Scientist: Which surface of the target does this minibinder cover? The target is the DNA mismatch repair protein MutT from Gemmatimonadetes.

Target sequence: MTGGRGSGARPSRTALALVIEAPGEAGETRRWLLVRRPDDDPDLPGVWGLPAGSHAGGETDEALVRRIGREKLGVEAEDLGRLSEGHLDRPGYRLEMRLHAARVVAGEPRVPQSVPGVTQYSEWDWKLPSELRGGADRGSLCCRLALDFAAASGA

Starting binder: NPNSMAGVIKRLLDLLSEYVNKGKSPDDFEKKAKAIIEEARASGLLSESEIRFLEQIMKYYKFKLEEALQ

This is the structural model for those sequences.
Amino acid sequence: MTGGRGSGARPSRTALALVIEAPGEAGETRRWLLVRRPDDDPDLPGVWGLPAGSHAGGETDEALVRRIGREKLGVEAEDLGRLSEGHLDRPGYRLEMRLHAARVVAGEPRVPQSVPGVTQYSEWDWKLPSELRGGADRGSLCCRLALDFAAASGA
Amino acid sequence: NPNSMAGVIKRLLDLLSEYVNKGKSPDDFEKKAKAIIEEARASGLLSESEIRFLEQIMKYYKFKLEEALQ
């Protein structure tokens, strides 16, 4: 059986983004750990989003959560599990993204890291989920997924 | 541990998957999800902030179930 649907399917690439709530007691809406792309980013210059990364071959979600923590934020992060997923078709491939809850278990967030070959962020802060609107309007999948989660949860 | 954050998130996702696959009621989903979250609250393992986040997940999943059934 040749010529099945799989033979014409575009390649997929998978990625994961982290929802990390600020520690402590808060009202209805809590702040999330957001990161800003550098002003010279070719796709989304200066845009606030979630800490994210692409899977390496064979890498589990839990391992990627820890690696994003180390390589992007300089922290130890714990995976709390998948909240949602979505996809976006791009020229030449399909981006599949998982949104995971996570928490910092050691260290304090900082950017940028000195990790060769890894895209780095220029800023981080505890910000409201609504601050992701700009990225979502500009086509960021992680921002769209995160806002869908925030909006539907009773915000 | 089924009452940890990771445990409850998995149980809520599994419940959503069951309800979507079987076309079951969003109101019944919410009732069962609330029971899962209350079991976790009673365990003493989770802060009020963590419980609130689980309730947000439940509301999101109820909405996703409503969408799937429309």
């Amino acid at each position: 059986m040749t010529g099945g649907r799989g033979s014409g399917a575009r390649p997929s690439r998978t990625a994961l983004a982290l929802v990390i709530e600020a520690p402590g007691e808060a009202g209805e809406t809590r702040r999330w750990l957001l990161v800003r792309r550098p002003d010279d980013d070719p796709d989304l210059p200066g845009v606030w989003g979630l800490p994210a990364g692409s899977h390496a071959g064979g890498e589990t979600d839990e391992a990627l959560v820890r690696r994003i923590g180390r390589e992007k934020l300089g922290v130890e992060a714990e995976d709390l599990g998948r909240l949602s997923e979505g996809h976006l078709d791009r020229p030449g491939y399909r981006l599949e993204m998982r949104l995971h809850a996570a928490r910092v278990v050691a260290g304090e967030p900082r950017v940028p890291q000195s990790v060769p070959g890894v895209t780095q962020y220029s800023e981080w802060d505890w910000k409201l989920p609504s601050e992701l609107r700009g990225g979502a309007d500009r086509g960021s999948l992680c921002c769209r997924l995160a806002l869908d989660f925030a909006a539907a949860s009773g915000a | 541990n089924p009452n940890s954050m990771a445990g409850v998130i998995k149980r809520l996702l599994d419940l959503l998957s069951e309800y979507v696959n079987k076309g079951k009621s969003p109101d019944d989903f919410e009732k069962k999800a609330k029971a899962i979250i209350e079991e976790a609250r009673a365990s003493g393992l989770l802060s009020e902030s963590e419980i609130r986040f689980l309730e947000q997940i439940m509301k999101y999943y109820k909405f996703k179930l409503e969408e799937a059934l429309q």

Colleague: It covers several strands, a neighbouring helix and nearby loops, where hydrophobic side chains lie among charged ones and exposed backbone. The binder meets them with its first and third helices. All structures and binding outcomes here are computed predictions, not measurements.

Scientist: What does Glu50Arg do in the binder's third helix?

Colleague: It underperforms the start by a wide margin in silico. Glu50 forms a salt bridge with the target's Arg103, while the variant has no reliably predicted pose. Putting a positive charge opposite another probably turns attraction into repulsion.

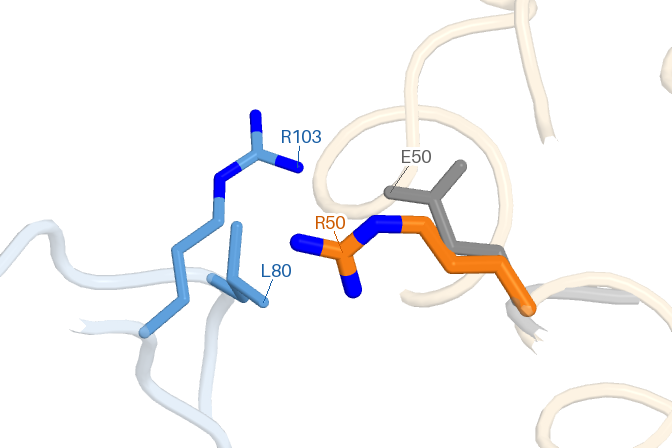
Glu50Arg is overlaid on the earlier pose near target Leu80 and Arg103, with the old side chain gray, the new one orange and target residues blue. Here and below, any dashes link polar atoms that lie close in one sampled model; the text goes by what most predictions agree on, which may be fewer bonds.

Scientist: And Leu13Asn, in the first helix?

Colleague: That variant outperforms the start in silico and becomes the working design. Leucine only grazes the target's Arg82, whereas asparagine's amide hydrogen-bonds to its backbone, which suggests that a polar group suits this spot. The binder's Tyr61 also gains a bond to that backbone.

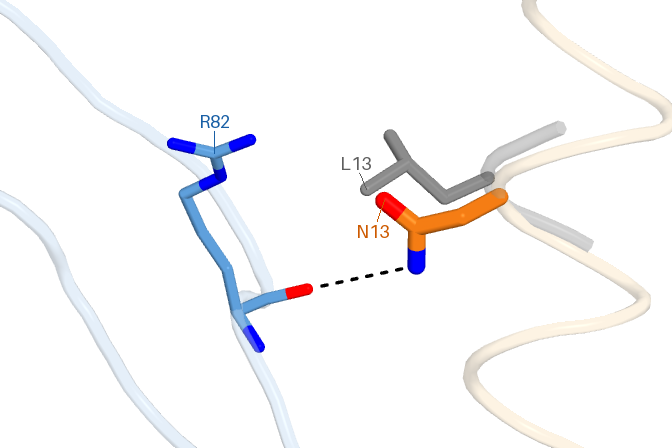
Leu13Asn is shown beside target Arg82.

Scientist: How does Gln56Thr fare in the third helix?

Colleague: It badly underperforms the working design in silico. Gln56 rests against the target's Ser153, but with threonine the binder cannot be placed with confidence. Threonine is shorter and branches at its beta carbon, which may suit the helix poorly.

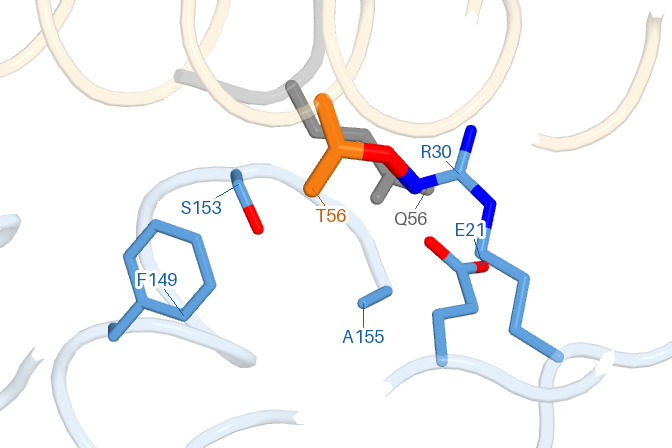
Gln56Thr is shown with target Arg30, Phe149 and Ser153.

Scientist: What about Gln56Ile?

Colleague: This too underperforms heavily in silico. Isoleucine keeps the contact with target Ser153 and adds Arg30, Phe149 and Ala155, but the binder's Tyr61 loses its bond to the target's Leu83 backbone. Both replacements are beta-branched and lack glutamine's amide, so either feature could be responsible.

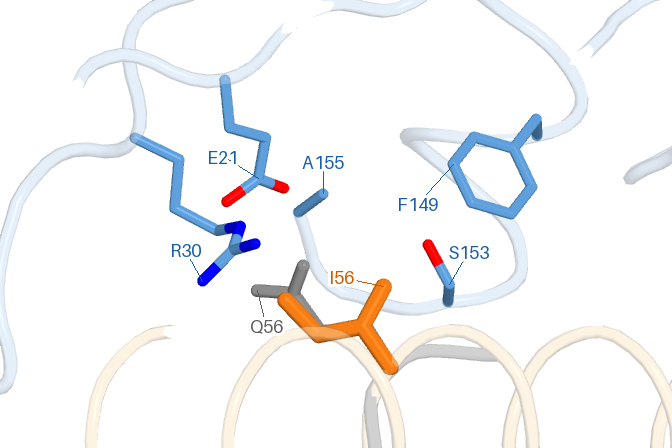
Gln56Ile appears among target Arg30, Phe149, Ser153 and Ala155.

Scientist: What happens with Arg52Glu, one turn away?

Colleague: It outperforms the working design in silico and is carried forward with Asn13. Arg52 lies against the target's Arg30, pairing like charges. Glutamate forms a salt bridge there instead, keeps touching target Ala26 and hydrogen-bonds to the Gly27 backbone. Relief of repulsion is a plausible reason.

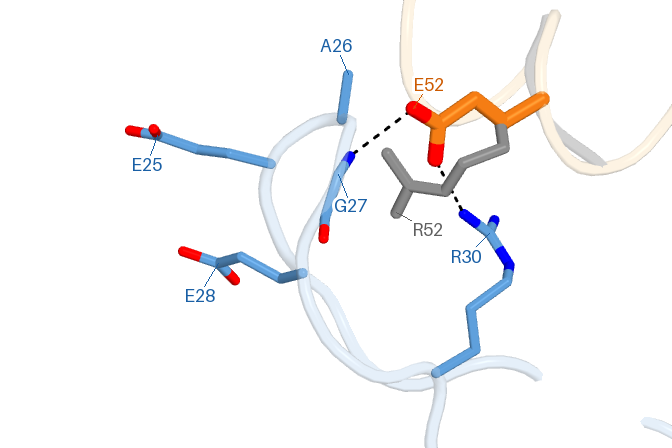
Arg52Glu is shown with target Ala26, Gly27 and Arg30.

Scientist: And Ala6Trp, back in the first helix?

Colleague: In silico, it underperforms by a long way. Alanine sits against the target's Leu80. Tryptophan instead contacts target Val19, Glu21, Leu83, Ala101 and Phe149, a patch the third helix otherwise occupies. The binder's Asn13 and Ser49 lose their hydrogen bonds to target Arg82 and Arg30, respectively, so the bulky ring seems to displace the binder.

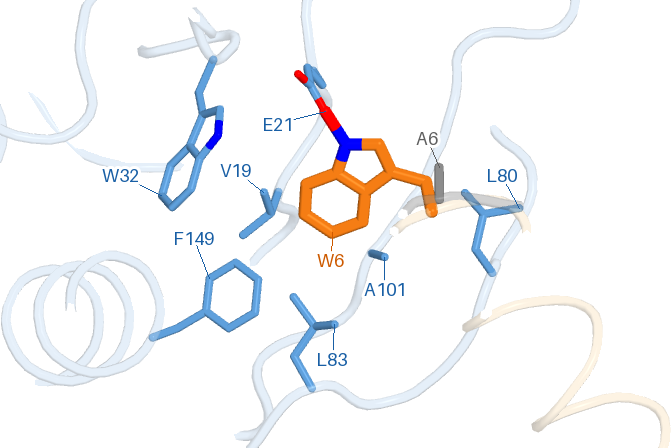
Ala6Trp is shown near target Glu21, Leu80 and Phe149, with the old binder overlaid on the new pose.

Scientist: What does Tyr61Phe do in the third helix?

Colleague: It outperforms in silico, so Phe61 joins Asn13 and Glu52 in the working design. Removing the hydroxyl gives up hydrogen bonds to the target's Arg82 and Leu83 backbone, but the ring stays against Leu83. Meanwhile, binder Tyr60 gains a bond to target Ser84, and binder Ser49 reaches target Glu25. The helix may settle better, though the contacts alone do not establish why.

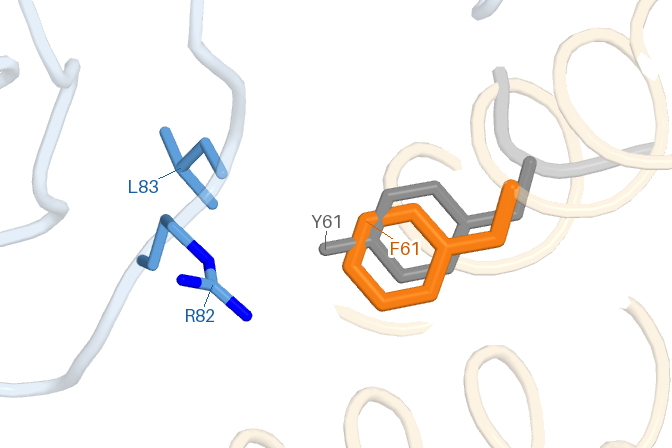
Tyr61Phe appears beside target Arg82 and Leu83.

Scientist: How about Ile57Trp?

Colleague: The variant underperforms severely in silico. Ile57, in the middle of the third helix, nestles against the target's Leu83 and Phe149. With tryptophan no dependable pose emerges, probably because the ring has too little room.

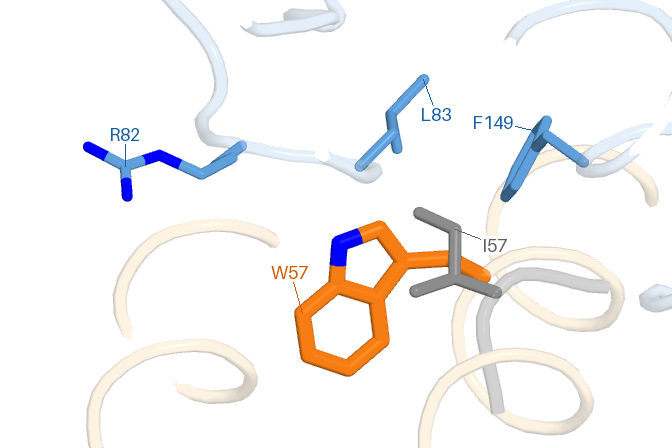
Ile57Trp is shown with target Arg82, Leu83 and Phe149.

Scientist: And Tyr60Arg, a turn further along?

Colleague: It underperforms in silico. Tyrosine lies across the target's Ser84, Asp148, Phe149 and Ala152, and arginine retains only Asp148 and Phe149. The binder's Phe63 also leaves target Ala152. A new salt bridge from binder Lys64 to target Glu85 apparently cannot make up for the lost ring.

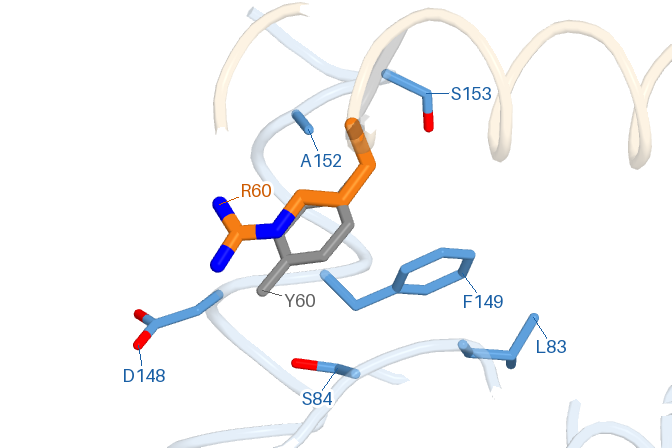
Tyr60Arg appears among target Ser84, Asp148, Phe149 and Ala152.

Scientist: What comes of Ile57Thr?

Colleague: It roughly matches the working design in silico, and Ile57 stays. Threonine keeps the contact with target Phe149 but loses Leu83, while binder Phe53 picks up target Val19. A smaller side chain seems tolerable, perhaps because its neighbours adjust.

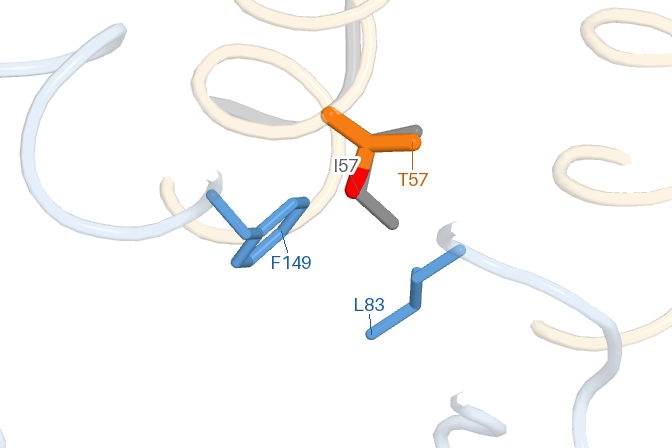
Ile57Thr is shown beside target Leu83 and Phe149.

Scientist: And Phe53Leu, in the same helix?

Colleague: That one underperforms in silico. Phenylalanine contacts the target's Glu21, Leu83, Ala101 and Phe149. With leucine the binder adopts a different pose, putting this residue against target Arg82, Leu83 and Ser84. The broad ring may help fix the binder's position.

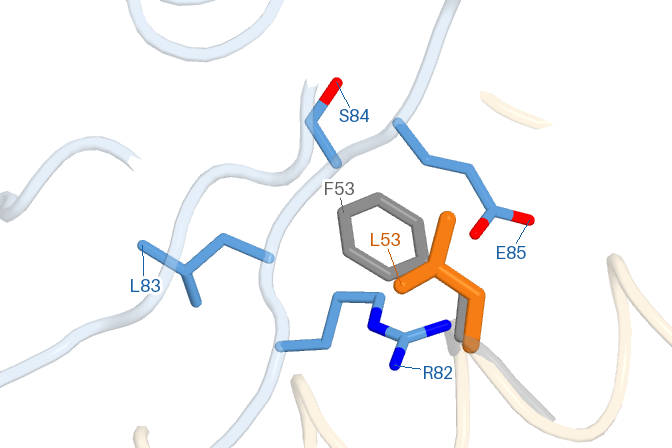
Phe53Leu is shown near target Arg82, Leu83 and Ser84, with the old binder overlaid on the new pose.

Scientist: How does Glu52His compare?

Colleague: It comes out about level in silico, so Glu52 remains. Histidine only brushes the target's Gly27 and makes no salt bridge with Arg30. This suggests that the earlier gain owes more to removing arginine than to forming the bridge.

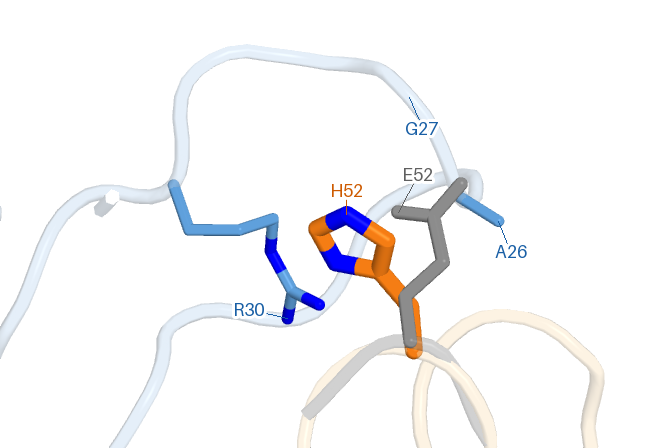
Glu52His appears with target Ala26, Gly27 and Arg30.

Scientist: What about Ala6Val?

Colleague: There is little change in silico, and alanine is kept. Valine touches the target's Leu80 as alanine does, although binder Met5 loses its contact there. The position appears to accept a modest increase in size.

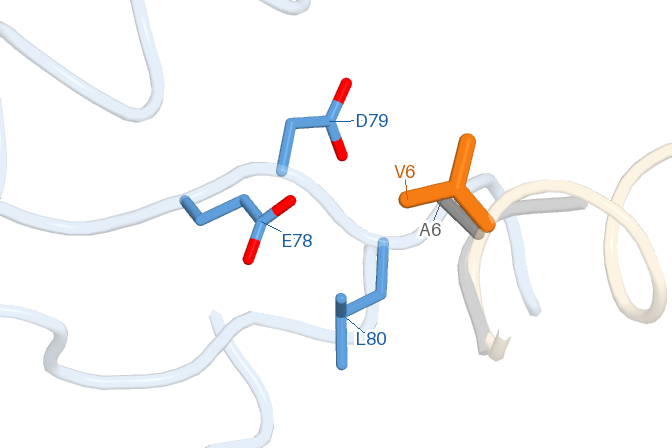
Ala6Val is shown with target Glu78, Asp79 and Leu80.

Scientist: And Tyr60Phe?

Colleague: It performs much like the working design in silico and is not adopted. The hydrogen bond to target Ser84 disappears while the ring keeps all its packing partners, so the hydroxyl looks dispensable.

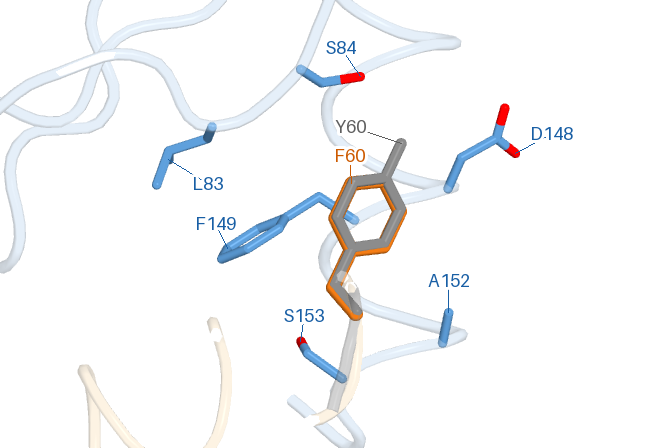
Tyr60Phe appears among target Ser84, Asp148, Phe149 and Ala152.

Scientist: What does Phe53Tyr do?

Colleague: The result is a near tie in silico, leaving Phe53 in place. Tyrosine keeps target Glu21 and Phe149 and trades Leu83 and Ala101 for Arg30. That arginine gains a hydrogen bond from binder Gln56 and loses one from binder Ser49. Set beside the leucine result, this points to a preference for an aromatic ring.

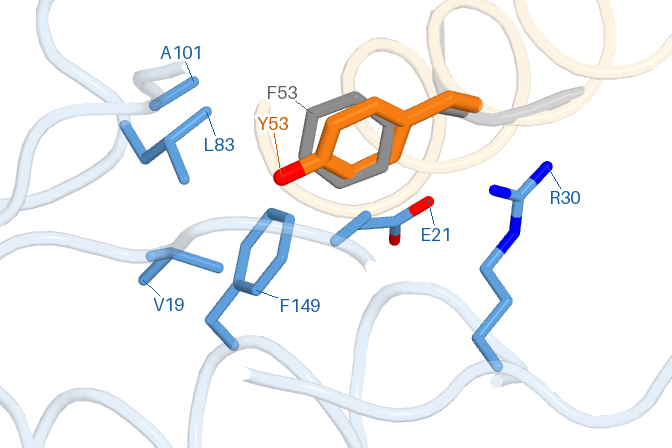
Phe53Tyr is shown with target Glu21, Arg30, Leu83, Ala101 and Phe149.

Scientist: How about Phe63Leu, further down the third helix?

Colleague: It makes no appreciable difference in silico, and Phe63 stays. Either side chain touches the target's Ala152, so that contact seems not to need a ring.

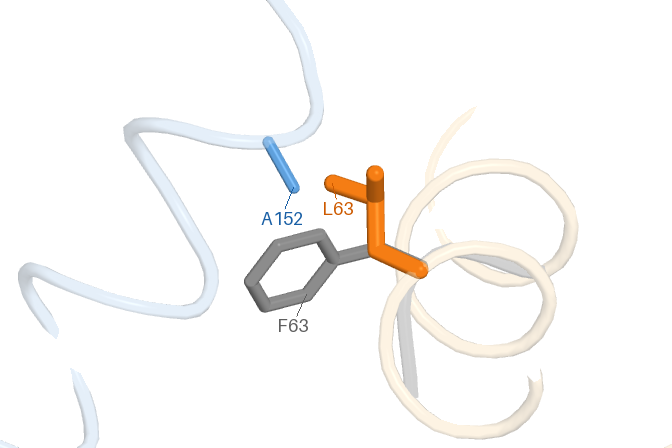
Phe63Leu appears beside target Ala152.

Scientist: And Ile57Phe?

Colleague: It underperforms sharply in silico. Phenylalanine still reaches the target's Leu83 and Phe149, but binder Phe61 loses its hold on Leu83. Crowding would fit this result as well as those for tryptophan and threonine.

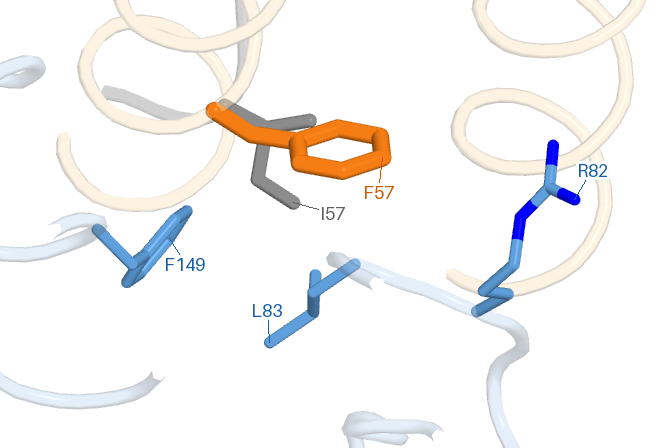
Ile57Phe is shown with target Arg82, Leu83 and Phe149.

Scientist: What happens with Tyr60His?

Colleague: It holds about even in silico, and Tyr60 is retained. Histidine keeps target Phe149 and Ala152 while giving up Ser84 and Asp148. All the rings tried here reach Ala152 and arginine does not, so a flat side chain against the target's helix may be what matters.

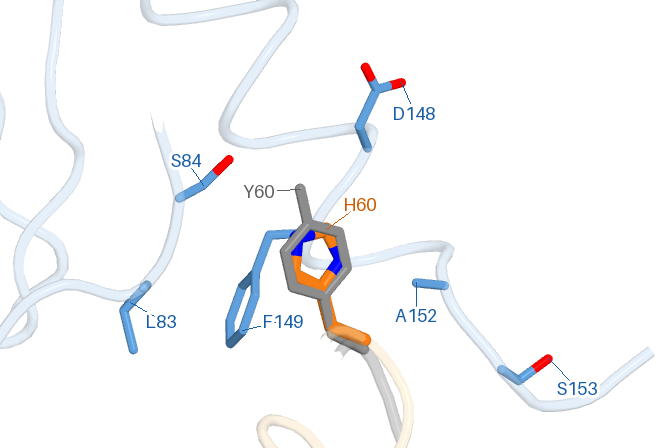
Tyr60His appears among target Ser84, Asp148, Phe149 and Ala152.

Scientist: Which design ranks highest overall?

Colleague: Leu13Asn/Arg52Glu/Tyr61Phe, which far outperforms the start in silico and has a confidently predicted interface.

Final binder: NPNSMAGVIKRLNDLLSEYVNKGKSPDDFEKKAKAIIEEARASGLLSESEIEFLEQIMKYFKFKLEEALQ

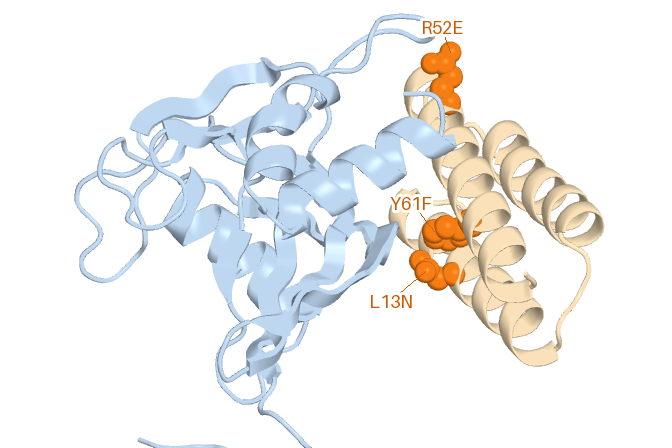
The whole final complex shows the target in pale blue and the binder in pale orange, with side chains that differ from the start as orange spheres.

Scientist: So what does this target want from a binder?

Colleague: The predictions favor a hydrophobic face on the third helix, covering the target's Leu83 and Phe149. On the binder, that means aromatic rings at 53 and 60, a compact residue such as isoleucine or threonine at 57, and phenylalanine over tyrosine at 61. Position 63 accepts leucine as readily as phenylalanine.

Around that core, they favor a small residue at 6 against target Leu80, asparagine at 13 for the target's Arg82 backbone, glutamate at 50 opposite target Arg103, and glutamine at 56. Position 52, beside target Arg30, does well with glutamate or histidine. They disfavor arginine at 50, 52 or 60, leucine at 53, beta-branched residues at 56, and bulky rings at 6 or 57.